The binder covers one face of the β-sheet of the ubiquitin-like protein FUBI, along with the adjoining loops. This surface mixes exposed hydrophobic side chains with polar and charged ones. All structures and outcomes here are computed, so each verdict reflects a model's assessment of a predicted interface and no laboratory measurement.

The FUBI sequence: MQLFVRAQKLHTLEVTGQETVAQIKAHVASLEGIAPEDQVVLLAGAPLEDEATLGQCGVEALTTLEVAGRMLGG

The starting minibinder, 91 residues long: SPMSLRKIFNIFRDIAKSSKSFREFYRNLKKEFRLSKEPKLVKKFNEILQEFFRSVKLGDSDETIKKFLRTVFRNMPKKFEKFFGVKVTDD

This is the structural model for those sequences.
Amino acid sequence: MQLFVRAQKLHTLEVTGQETVAQIKAHVASLEGIAPEDQVVLLAGAPLEDEATLGQCGVEALTTLEVAGRMLGG
Amino acid sequence: SPMSLRKIFNIFRDIAKSSKSFREFYRNLKKEFRLSKEPKLVKKFNEILQEFFRSVKLGDSDETIKKFLRTVFRNMPKKFEKFFGVKVTDD
């Protein structure tokens, strides 16, 4: 199935649903150079855990996942 | 009514550029298309149209936004045609 990832740019990804959120972060890192540890992946505003699969998160075809930057420190 | 994806893109993009909010964008789309009221289609296509609108407002290239729309149509051609009340042609 295909889905979208909104980081700085909008990316189209081919996925099976067995990918983890960590794998999505690694792919975004290869596309935009943002380290995975600096990424937060959001589904409808809710942060997803690195260990969860897309299927476990309920991600459907043509859904847009948002990638936000993590703010460090205070 | 028959319409190419390129024509649909141009209509969506021009309306999005002139709209100040997603609500205004959606209202103006209703003037150009007879949008379906089926709840599952409304839910799915509202999510899609929100990203379309955001993509235009963020200044994504026309190539990127065209690819987004084409990808949506390729994955759900009958639902796309039903929601927008169009028949998509190759032109």
């Amino acid at each position: 199935m295909q889905l979208f990832v909104r980081a700085q740019k909008l990316h189209t990804l081919e996925v099976t649903g067995q990918e983890t959120v960590a794998q999505i972060k690694a792919h975004v890192a290869s596309l935009e150079g943002i380290a995975p540890e600096d990424q937060v992946v959001l589904l409808a505003g809710a942060p997803l855990e690195d260990e969860a699969t897309l299927g476990q998160c309920g991600v459907e075809a043509l859904t847009t996942l948002e990638v936000a930057g993590r703010m460090l420190g205070g | 009514s028959p319409m190419s994806l390129r024509k649909i893109f141009n209509i969506f993009r021009d309306i999005a550029k002139s709209s100040k909010s997603f609500r205004e964008f959606y209202r103006n789309l209703k003037k150009e298309f007879r949008l379906s009221k089926e709840p599952k289609l409304v839910k799915k296509f509202n999510e899609i149209l929100q990203e379309f609108f955001r993509s235009v407002k963020l200044g994504d290239s026309d190539e990127t936004i065209k690819k987004f729309l084409r990808t949506v149509f390729r994955n759900m051609p009958k639902k796309f045609e039903k929601f927008f009340g169009v028949k998509v042609t190759d032109d």

Target residues are labelled FUBI, and all others belong to the binder. Helix 3 of the binder runs from FUBI Ala61 past FUBI Thr64 and Glu66 to FUBI Arg6, which the following loop also reaches. Helix 4 lies across FUBI Leu10, Phe4, Gln2 and Leu62. Each mutant is built on and compared with the working design, the best so far, which at first is the starting sequence.

The first mutant is Lys44→Leu + Phe68→Leu + Asn75→Tyr. Lys44 hydrogen-bonds to the FUBI Ala61 backbone, Phe68 rests on FUBI Phe4 and Leu10, and Asn75 hydrogen-bonds to FUBI Gln2. Computed binding goes down sharply. Leu68 keeps the same partners and Tyr75 lies against FUBI Ala61 and Leu62, but those hydrogen bonds vanish, as does that between Ser55 and FUBI Arg6. The polar losses probably contribute.

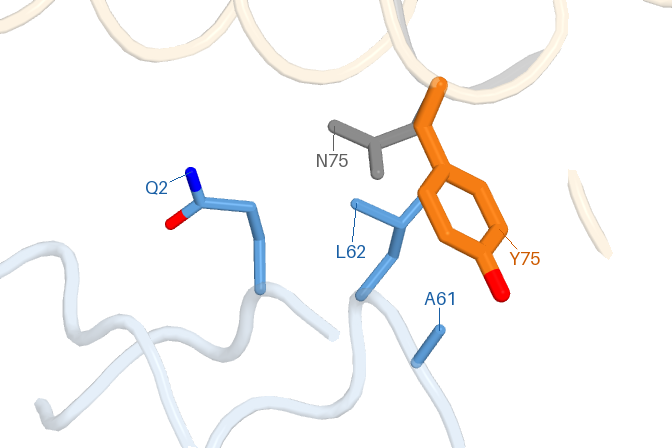
Asn75→Tyr, with the old side chain gray, the new one orange, and FUBI Gln2, Ala61 and Leu62 blue. In every panel, a dashed line is a polar contact in that particular model; some don't hold up in repeat predictions, and the text doesn't count them.

Glu51→Arg + Leu58→Ile + Val72→Ala changes a glutamate paired with FUBI Arg6, a leucine leaning on that arginine, and a valine on FUBI Phe4. This mutant is predicted to bind far worse. It cannot be placed reliably on the target, so repulsion between Arg51 and FUBI Arg6 is only a plausible explanation.

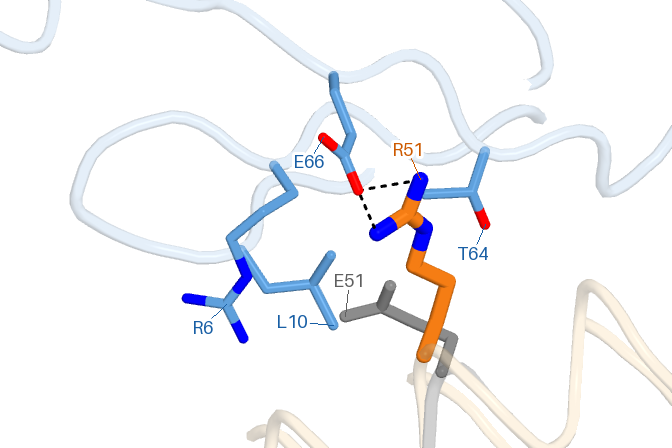
Glu51→Arg beside FUBI Arg6, Leu10, Thr64 and Glu66.

Leu58→Ala + Phe68→Leu alters the side chains covering FUBI Arg6 and FUBI Phe4 and Leu10, respectively. Computed binding goes down. Leu68 holds its contacts and Val72 gains FUBI Leu62, but Ala58 falls short of the target and Ser55 loses its hydrogen bond. Uncovering FUBI Arg6 may be the cost.

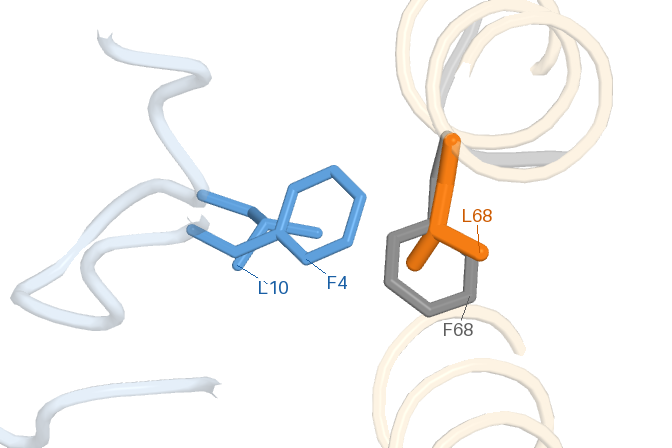
Phe68→Leu against FUBI Phe4 and Leu10.

In Lys44→Leu + Thr64→Phe, the outgoing lysine bonds to the FUBI Ala61 backbone, while the binder's Thr64 only grazes FUBI Leu10. The result is a steep drop in computed binding, with no dependable model of the complex. Leucine's side chain cannot donate a hydrogen bond, though the added ring could also matter.

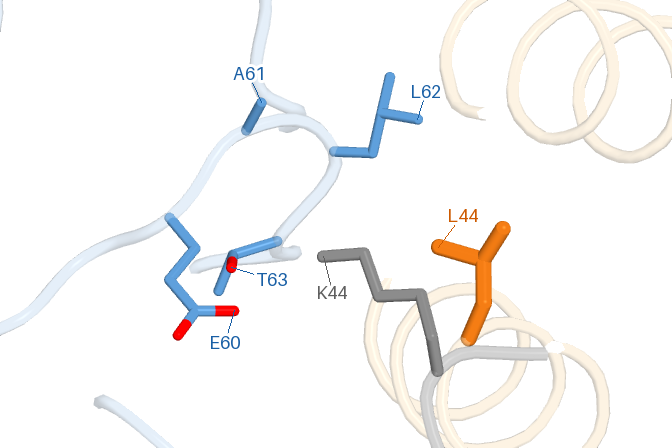
Lys44→Leu, overlaid on the earlier design's pose, near FUBI Glu60, Ala61, Leu62 and Thr63.

Arg54→Phe + Asp60→Ser + Phe68→Ile involves the salt-bridge partners of FUBI Glu66 and Arg6, respectively, plus the ring on FUBI Phe4 and Leu10. The mutant is predicted to bind much worse, and its position is uncertain. Losing charge pairing is a reasonable suspect, but these swaps cannot be separated.

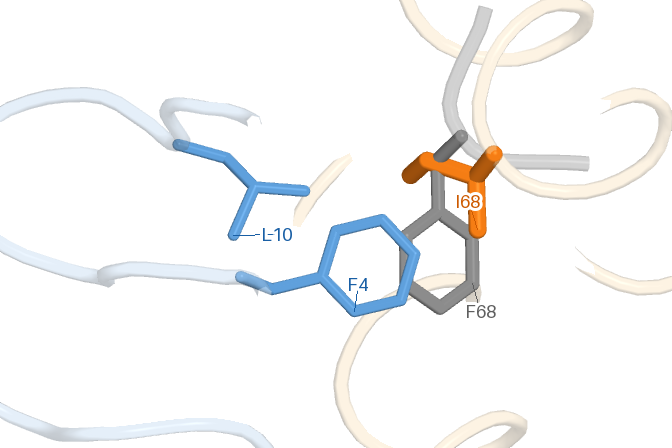
Phe68→Ile with FUBI Phe4 and Leu10.

Next comes Ser55→Ala + Phe68→Met. Ser55 hydrogen-bonds to FUBI Arg6, and Phe68 sits on FUBI Phe4 and Leu10. Computed binding goes up, and this becomes the working design. Ala55 only brushes the target, while Met68 keeps the ring's partners. Asp60 now bonds to the FUBI Leu10 backbone, binder Thr64 meets that leucine, and Val72 reaches FUBI Leu62. A smaller residue and a more flexible one may together let the helices settle more snugly.

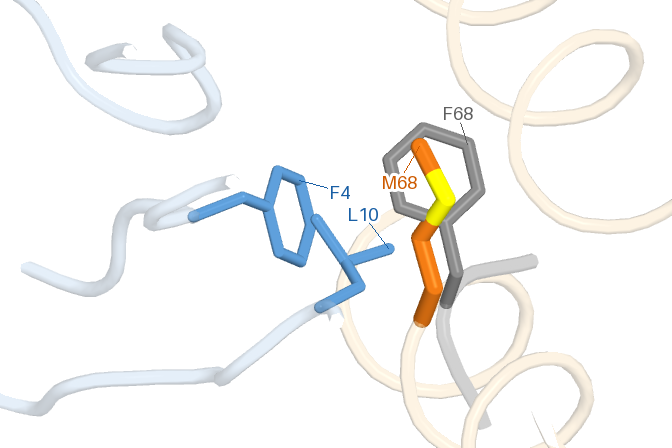
Phe68→Met beside FUBI Phe4 and Leu10.

Leu58→Asp + Met68→Phe + Thr71→Gln restores the ring over FUBI Phe4 and Leu10, and replaces the leucine on FUBI Arg6 and the threonine on FUBI Gln2 and Phe4. Predicted binding falls a long way, and no trustworthy arrangement emerges. Aspartate might seem a natural partner for arginine, but position 58 may instead need to cover its hydrocarbon stem.

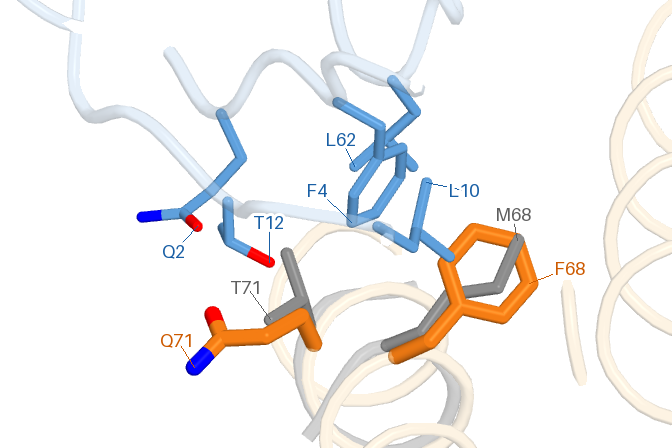
Thr71→Gln + Met68→Phe among FUBI Gln2, Phe4, Leu10, Thr12 and Leu62.

In Ile8→Met + Lys30→Arg + Glu51→Thr, only the glutamate has steady target contacts, pairing with FUBI Arg6 and touching FUBI Leu10 and Thr64. The mutant is predicted to bind better, and all three swaps enter the working design. Thr51 gives up the salt bridge, keeps the packing and hydrogen-bonds to FUBI Thr64, while Asp60 settles against FUBI Leu10. Since Met8 and Arg30 stay off the interface, the likeliest cause is threonine, which offers a methyl and a hydroxyl to a mixed surface.

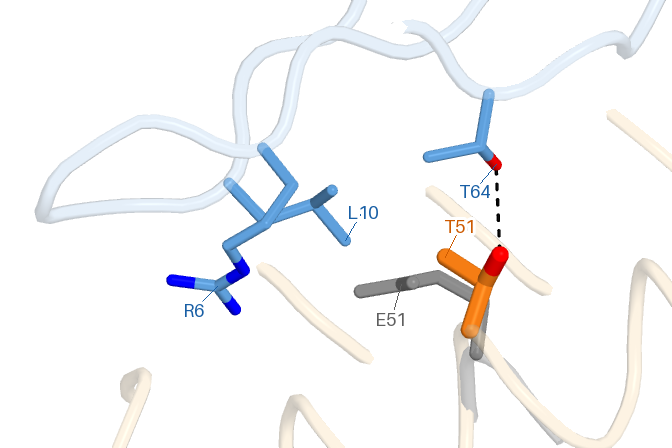
Glu51→Thr with FUBI Arg6, Leu10 and Thr64.

Arg54→Gly + Ala55→Met + Asn75→Ile replaces the partner of FUBI Glu66, the alanine skimming FUBI Arg6 and Leu10, and the amide bonded to FUBI Gln2. Computed binding goes down heavily. Gly54 loses contact, and Ile75 touches FUBI Gln2 and Leu62 without a hydrogen bond. Met55 reaches FUBI Leu10 as Thr51 and Asp60 let go of it, which suggests crowding.

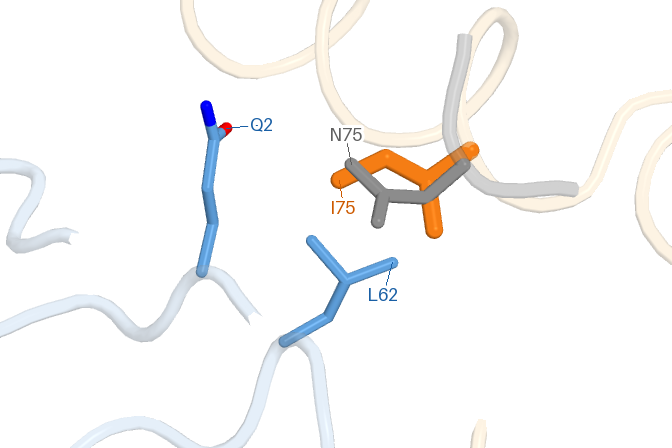
Asn75→Ile beside FUBI Gln2 and Leu62.

With Val72→Tyr + Met76→Trp, aromatics replace residues resting on FUBI Phe4 and Leu62, respectively. The prediction is for far worse binding. Both keep those partners, Tyr72 adds FUBI Leu62, and Glu47 bonds to the FUBI Thr64 backbone, but Thr51 loses its packing against that threonine. The contacts do not readily explain so large a drop, though the rings may shift the helices.

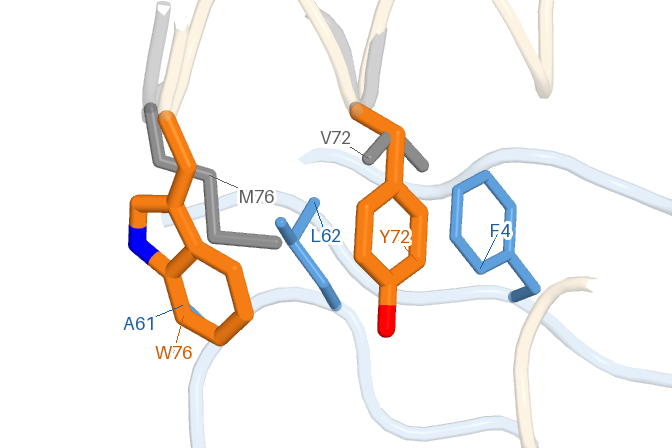
Val72→Tyr + Met76→Trp near FUBI Phe4, Ala61 and Leu62.

Lys44→Arg + Arg54→Asn changes the hydrogen-bond donor to FUBI Ala61 and the salt-bridge partner of FUBI Glu66. Computed binding is about level, and the working design stays as it is. Arg44 preserves the backbone bond, whereas Asn54 merely grazes FUBI Arg6. The salt bridge looks dispensable, unless the two swaps offset each other.

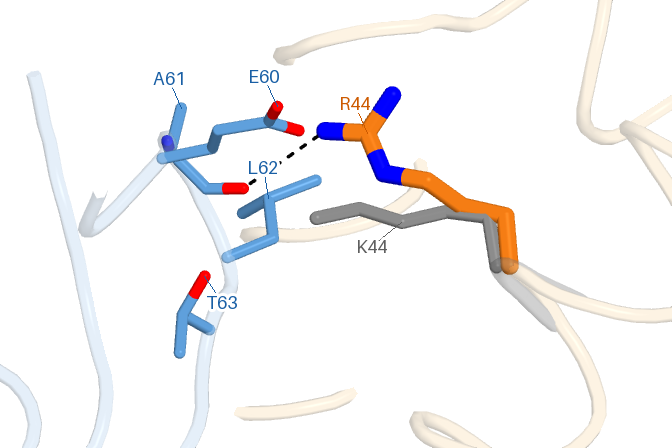
Lys44→Arg alongside FUBI Glu60, Ala61, Leu62 and Thr63.

In Thr51→His + Lys67→Tyr + Val72→Tyr, the old threonine bonds to FUBI Thr64, the lysine lies on FUBI Thr12, and the valine meets FUBI Phe4. This combination is predicted to bind much worse. There is no reliable complex to inspect, but three new rings may be too bulky to lie against the sheet.

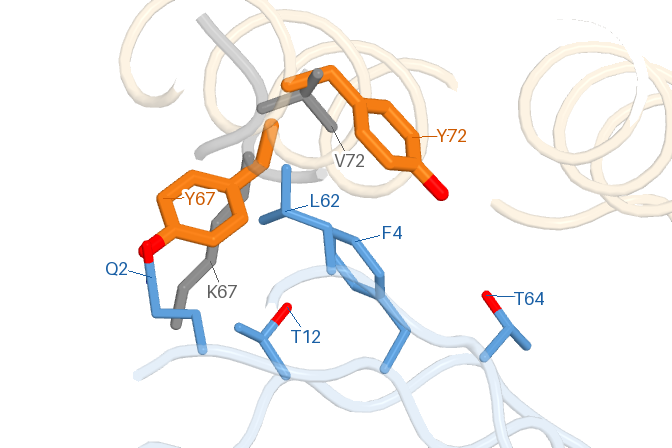
Val72→Tyr + Lys67→Tyr with FUBI Gln2, Phe4, Thr12, Leu62 and Thr64.

Lys44→Leu + Leu58→Glu + Thr71→Gln acts on the contacts with FUBI Ala61, with FUBI Arg6, and with FUBI Gln2 and Phe4, in that order. Computed binding goes down markedly. Leu44 loses the backbone bond, Glu58 lies along FUBI Arg6 without forming a salt bridge, and Gln71 retains only FUBI Gln2. Each could contribute, since a donor is gone and packing positions have become more polar.

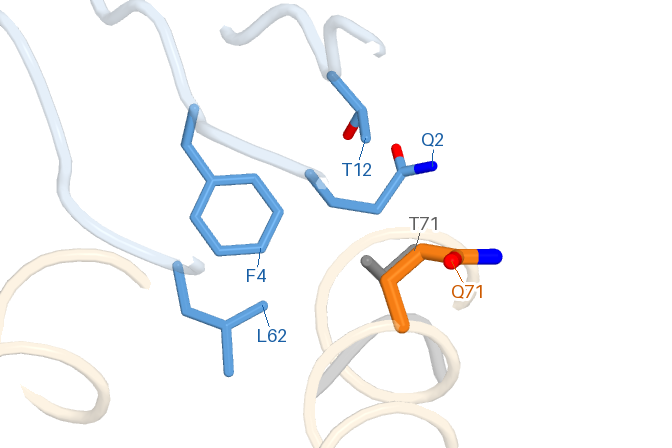
Thr71→Gln near FUBI Gln2, Phe4, Thr12 and Leu62.

Ile48→Tyr + Arg54→Lys + Met68→Phe replaces an isoleucine just within reach of FUBI Leu62, the arginine paired with FUBI Glu66, and the methionine on FUBI Phe4 and Leu10. It is predicted to bind worse. Tyr48 now rests on FUBI Leu62 and the other two keep their partners, yet Lys44 loses its hydrogen bond and Thr51 its packing against FUBI Thr64. The added bulk may nudge helix 3 out of place.

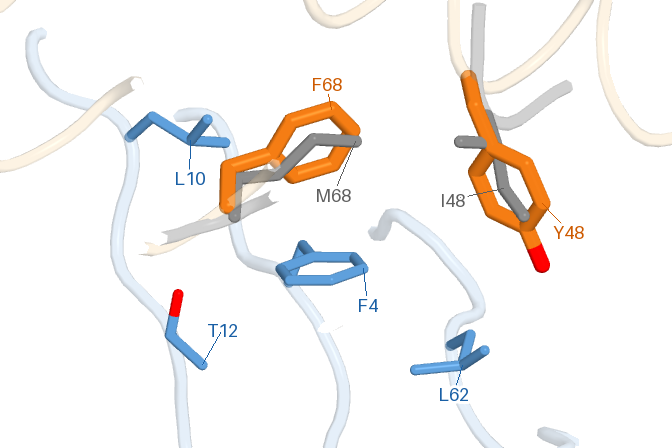
Met68→Phe + Ile48→Tyr beside FUBI Phe4, Leu10, Thr12 and Leu62.

In Lys44→Arg + Leu58→Gly, the lysine bonds to FUBI Ala61 and the leucine covers FUBI Arg6. Computed binding drops steeply. Arg44 keeps the bond, but Gly58 makes no lasting contact. Because Arg44 appears tolerated alongside Asn54, glycine is the probable cause, removing packing and perhaps loosening the end of helix 3.

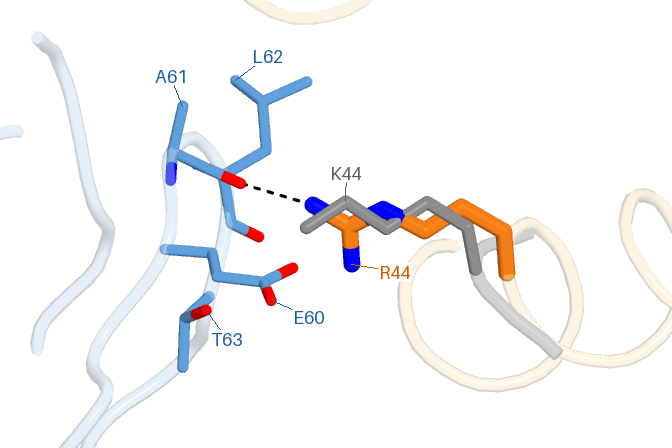
Lys44→Arg near FUBI Glu60, Ala61, Leu62 and Thr63.

Arg54→His + Ala55→Gln + Met76→Ile changes the partner of FUBI Glu66, the alanine near FUBI Arg6 and Leu10, and the methionine on FUBI Leu62. The mutant is predicted to bind far worse. Ile76 keeps its contact, while His54 has no steady one. Gln55 meets FUBI Leu10, and Asp60 and binder Thr64 lose their hold there. This echoes Met55 and again suggests little room at that position.

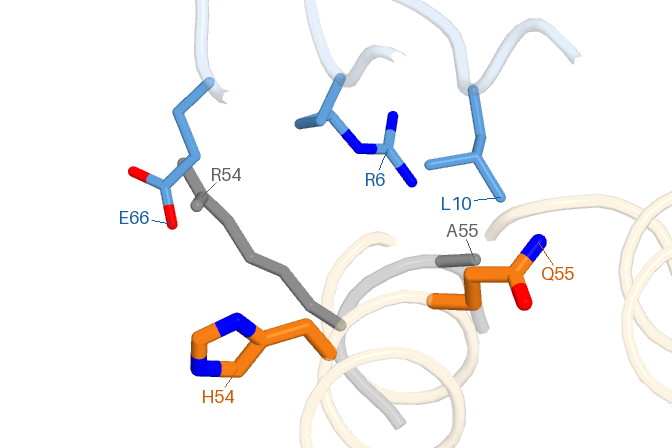
Ala55→Gln + Arg54→His with FUBI Arg6, Leu10 and Glu66.

Thr51→Asn + Thr71→Ile + Asn75→Thr replaces the threonine bonded to FUBI Thr64, the threonine on FUBI Gln2 and Phe4, and the asparagine bonded to FUBI Gln2. Computed binding goes down a long way. Asn51 keeps its hydrogen bond, but neither it nor Asp60 packs against FUBI Leu10. Ile71 extends to FUBI Thr12 as Lys67 leaves it, and Thr75 touches only FUBI Leu62. Poorer coverage of FUBI Leu10 and the missing bond to FUBI Gln2 are both plausible costs.

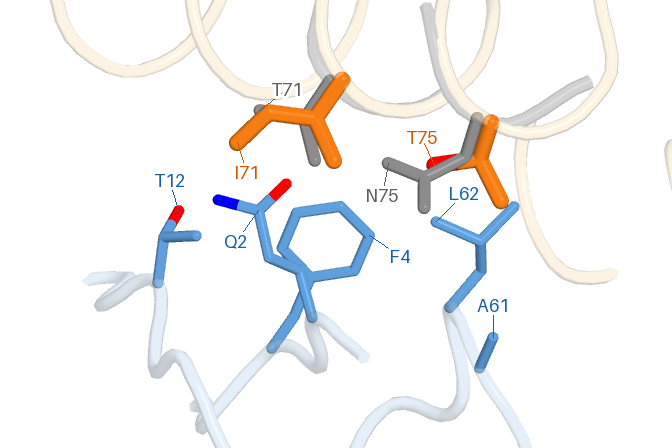
Thr71→Ile + Asn75→Thr among FUBI Gln2, Phe4, Thr12, Ala61 and Leu62.

Thr64→Phe + Thr71→Met + Asn75→Gln enlarges helix 4 residues that touch FUBI Leu10, FUBI Gln2 and Phe4, and FUBI Gln2 and Leu62, respectively. Predicted binding is much worse. Phe64 spreads over FUBI Leu10, His11 and Thr12, and Met71 also reaches FUBI Thr12. However, Lys67 loses that threonine, Met68 leaves FUBI Leu10, and Gln75 makes no bond to FUBI Gln2. The new peripheral contacts seem a poor exchange for the original fit.

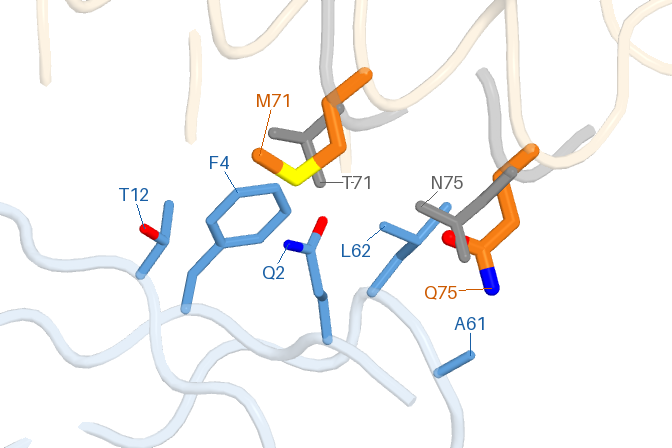
Thr71→Met + Asn75→Gln beside FUBI Gln2, Phe4, Thr12, Ala61 and Leu62.

The best design overall carries Ile8→Met + Lys30→Arg + Glu51→Thr + Ser55→Ala + Phe68→Met. It is predicted to bind far better than the start, and its interface is modelled with confidence.

Its sequence: SPMSLRKMFNIFRDIAKSSKSFREFYRNLRKEFRLSKEPKLVKKFNEILQTFFRAVKLGDSDETIKKMLRTVFRNMPKKFEKFFGVKVTDD

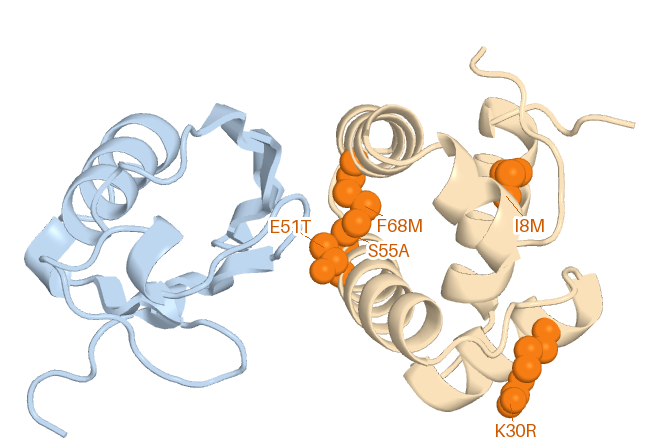
The whole final complex, with FUBI pale blue, the binder pale orange, and side chains that differ from the start as orange spheres.

Since every mutant combines swaps, the preferences at single positions are inferences. The predictions favor moderately sized side chains over the hydrophobic patch of FUBI Phe4, Leu10 and Leu62: a flexible Met68, compact Thr64, Thr71 and Val72, and Met76 in the loop. They also favor threonine at position 51, packing against FUBI Leu10 while bonding to FUBI Thr64, and a small residue at 55 that leaves Asp60 room to reach the FUBI Leu10 backbone.

Around that patch, FUBI Arg6 appears best served by hydrophobic cover from Leu58 and an opposite charge from Asp60. The FUBI Ala61 backbone calls for a long donor at position 44, either lysine or arginine, and FUBI Gln2 for asparagine at 75. The salt bridge from position 54 seems less important. What the predictions discourage is stripping out those hydrogen bonds, making position 58 tiny or acidic, lengthening 55, or loading the interface with aromatic rings, even where they add contacts.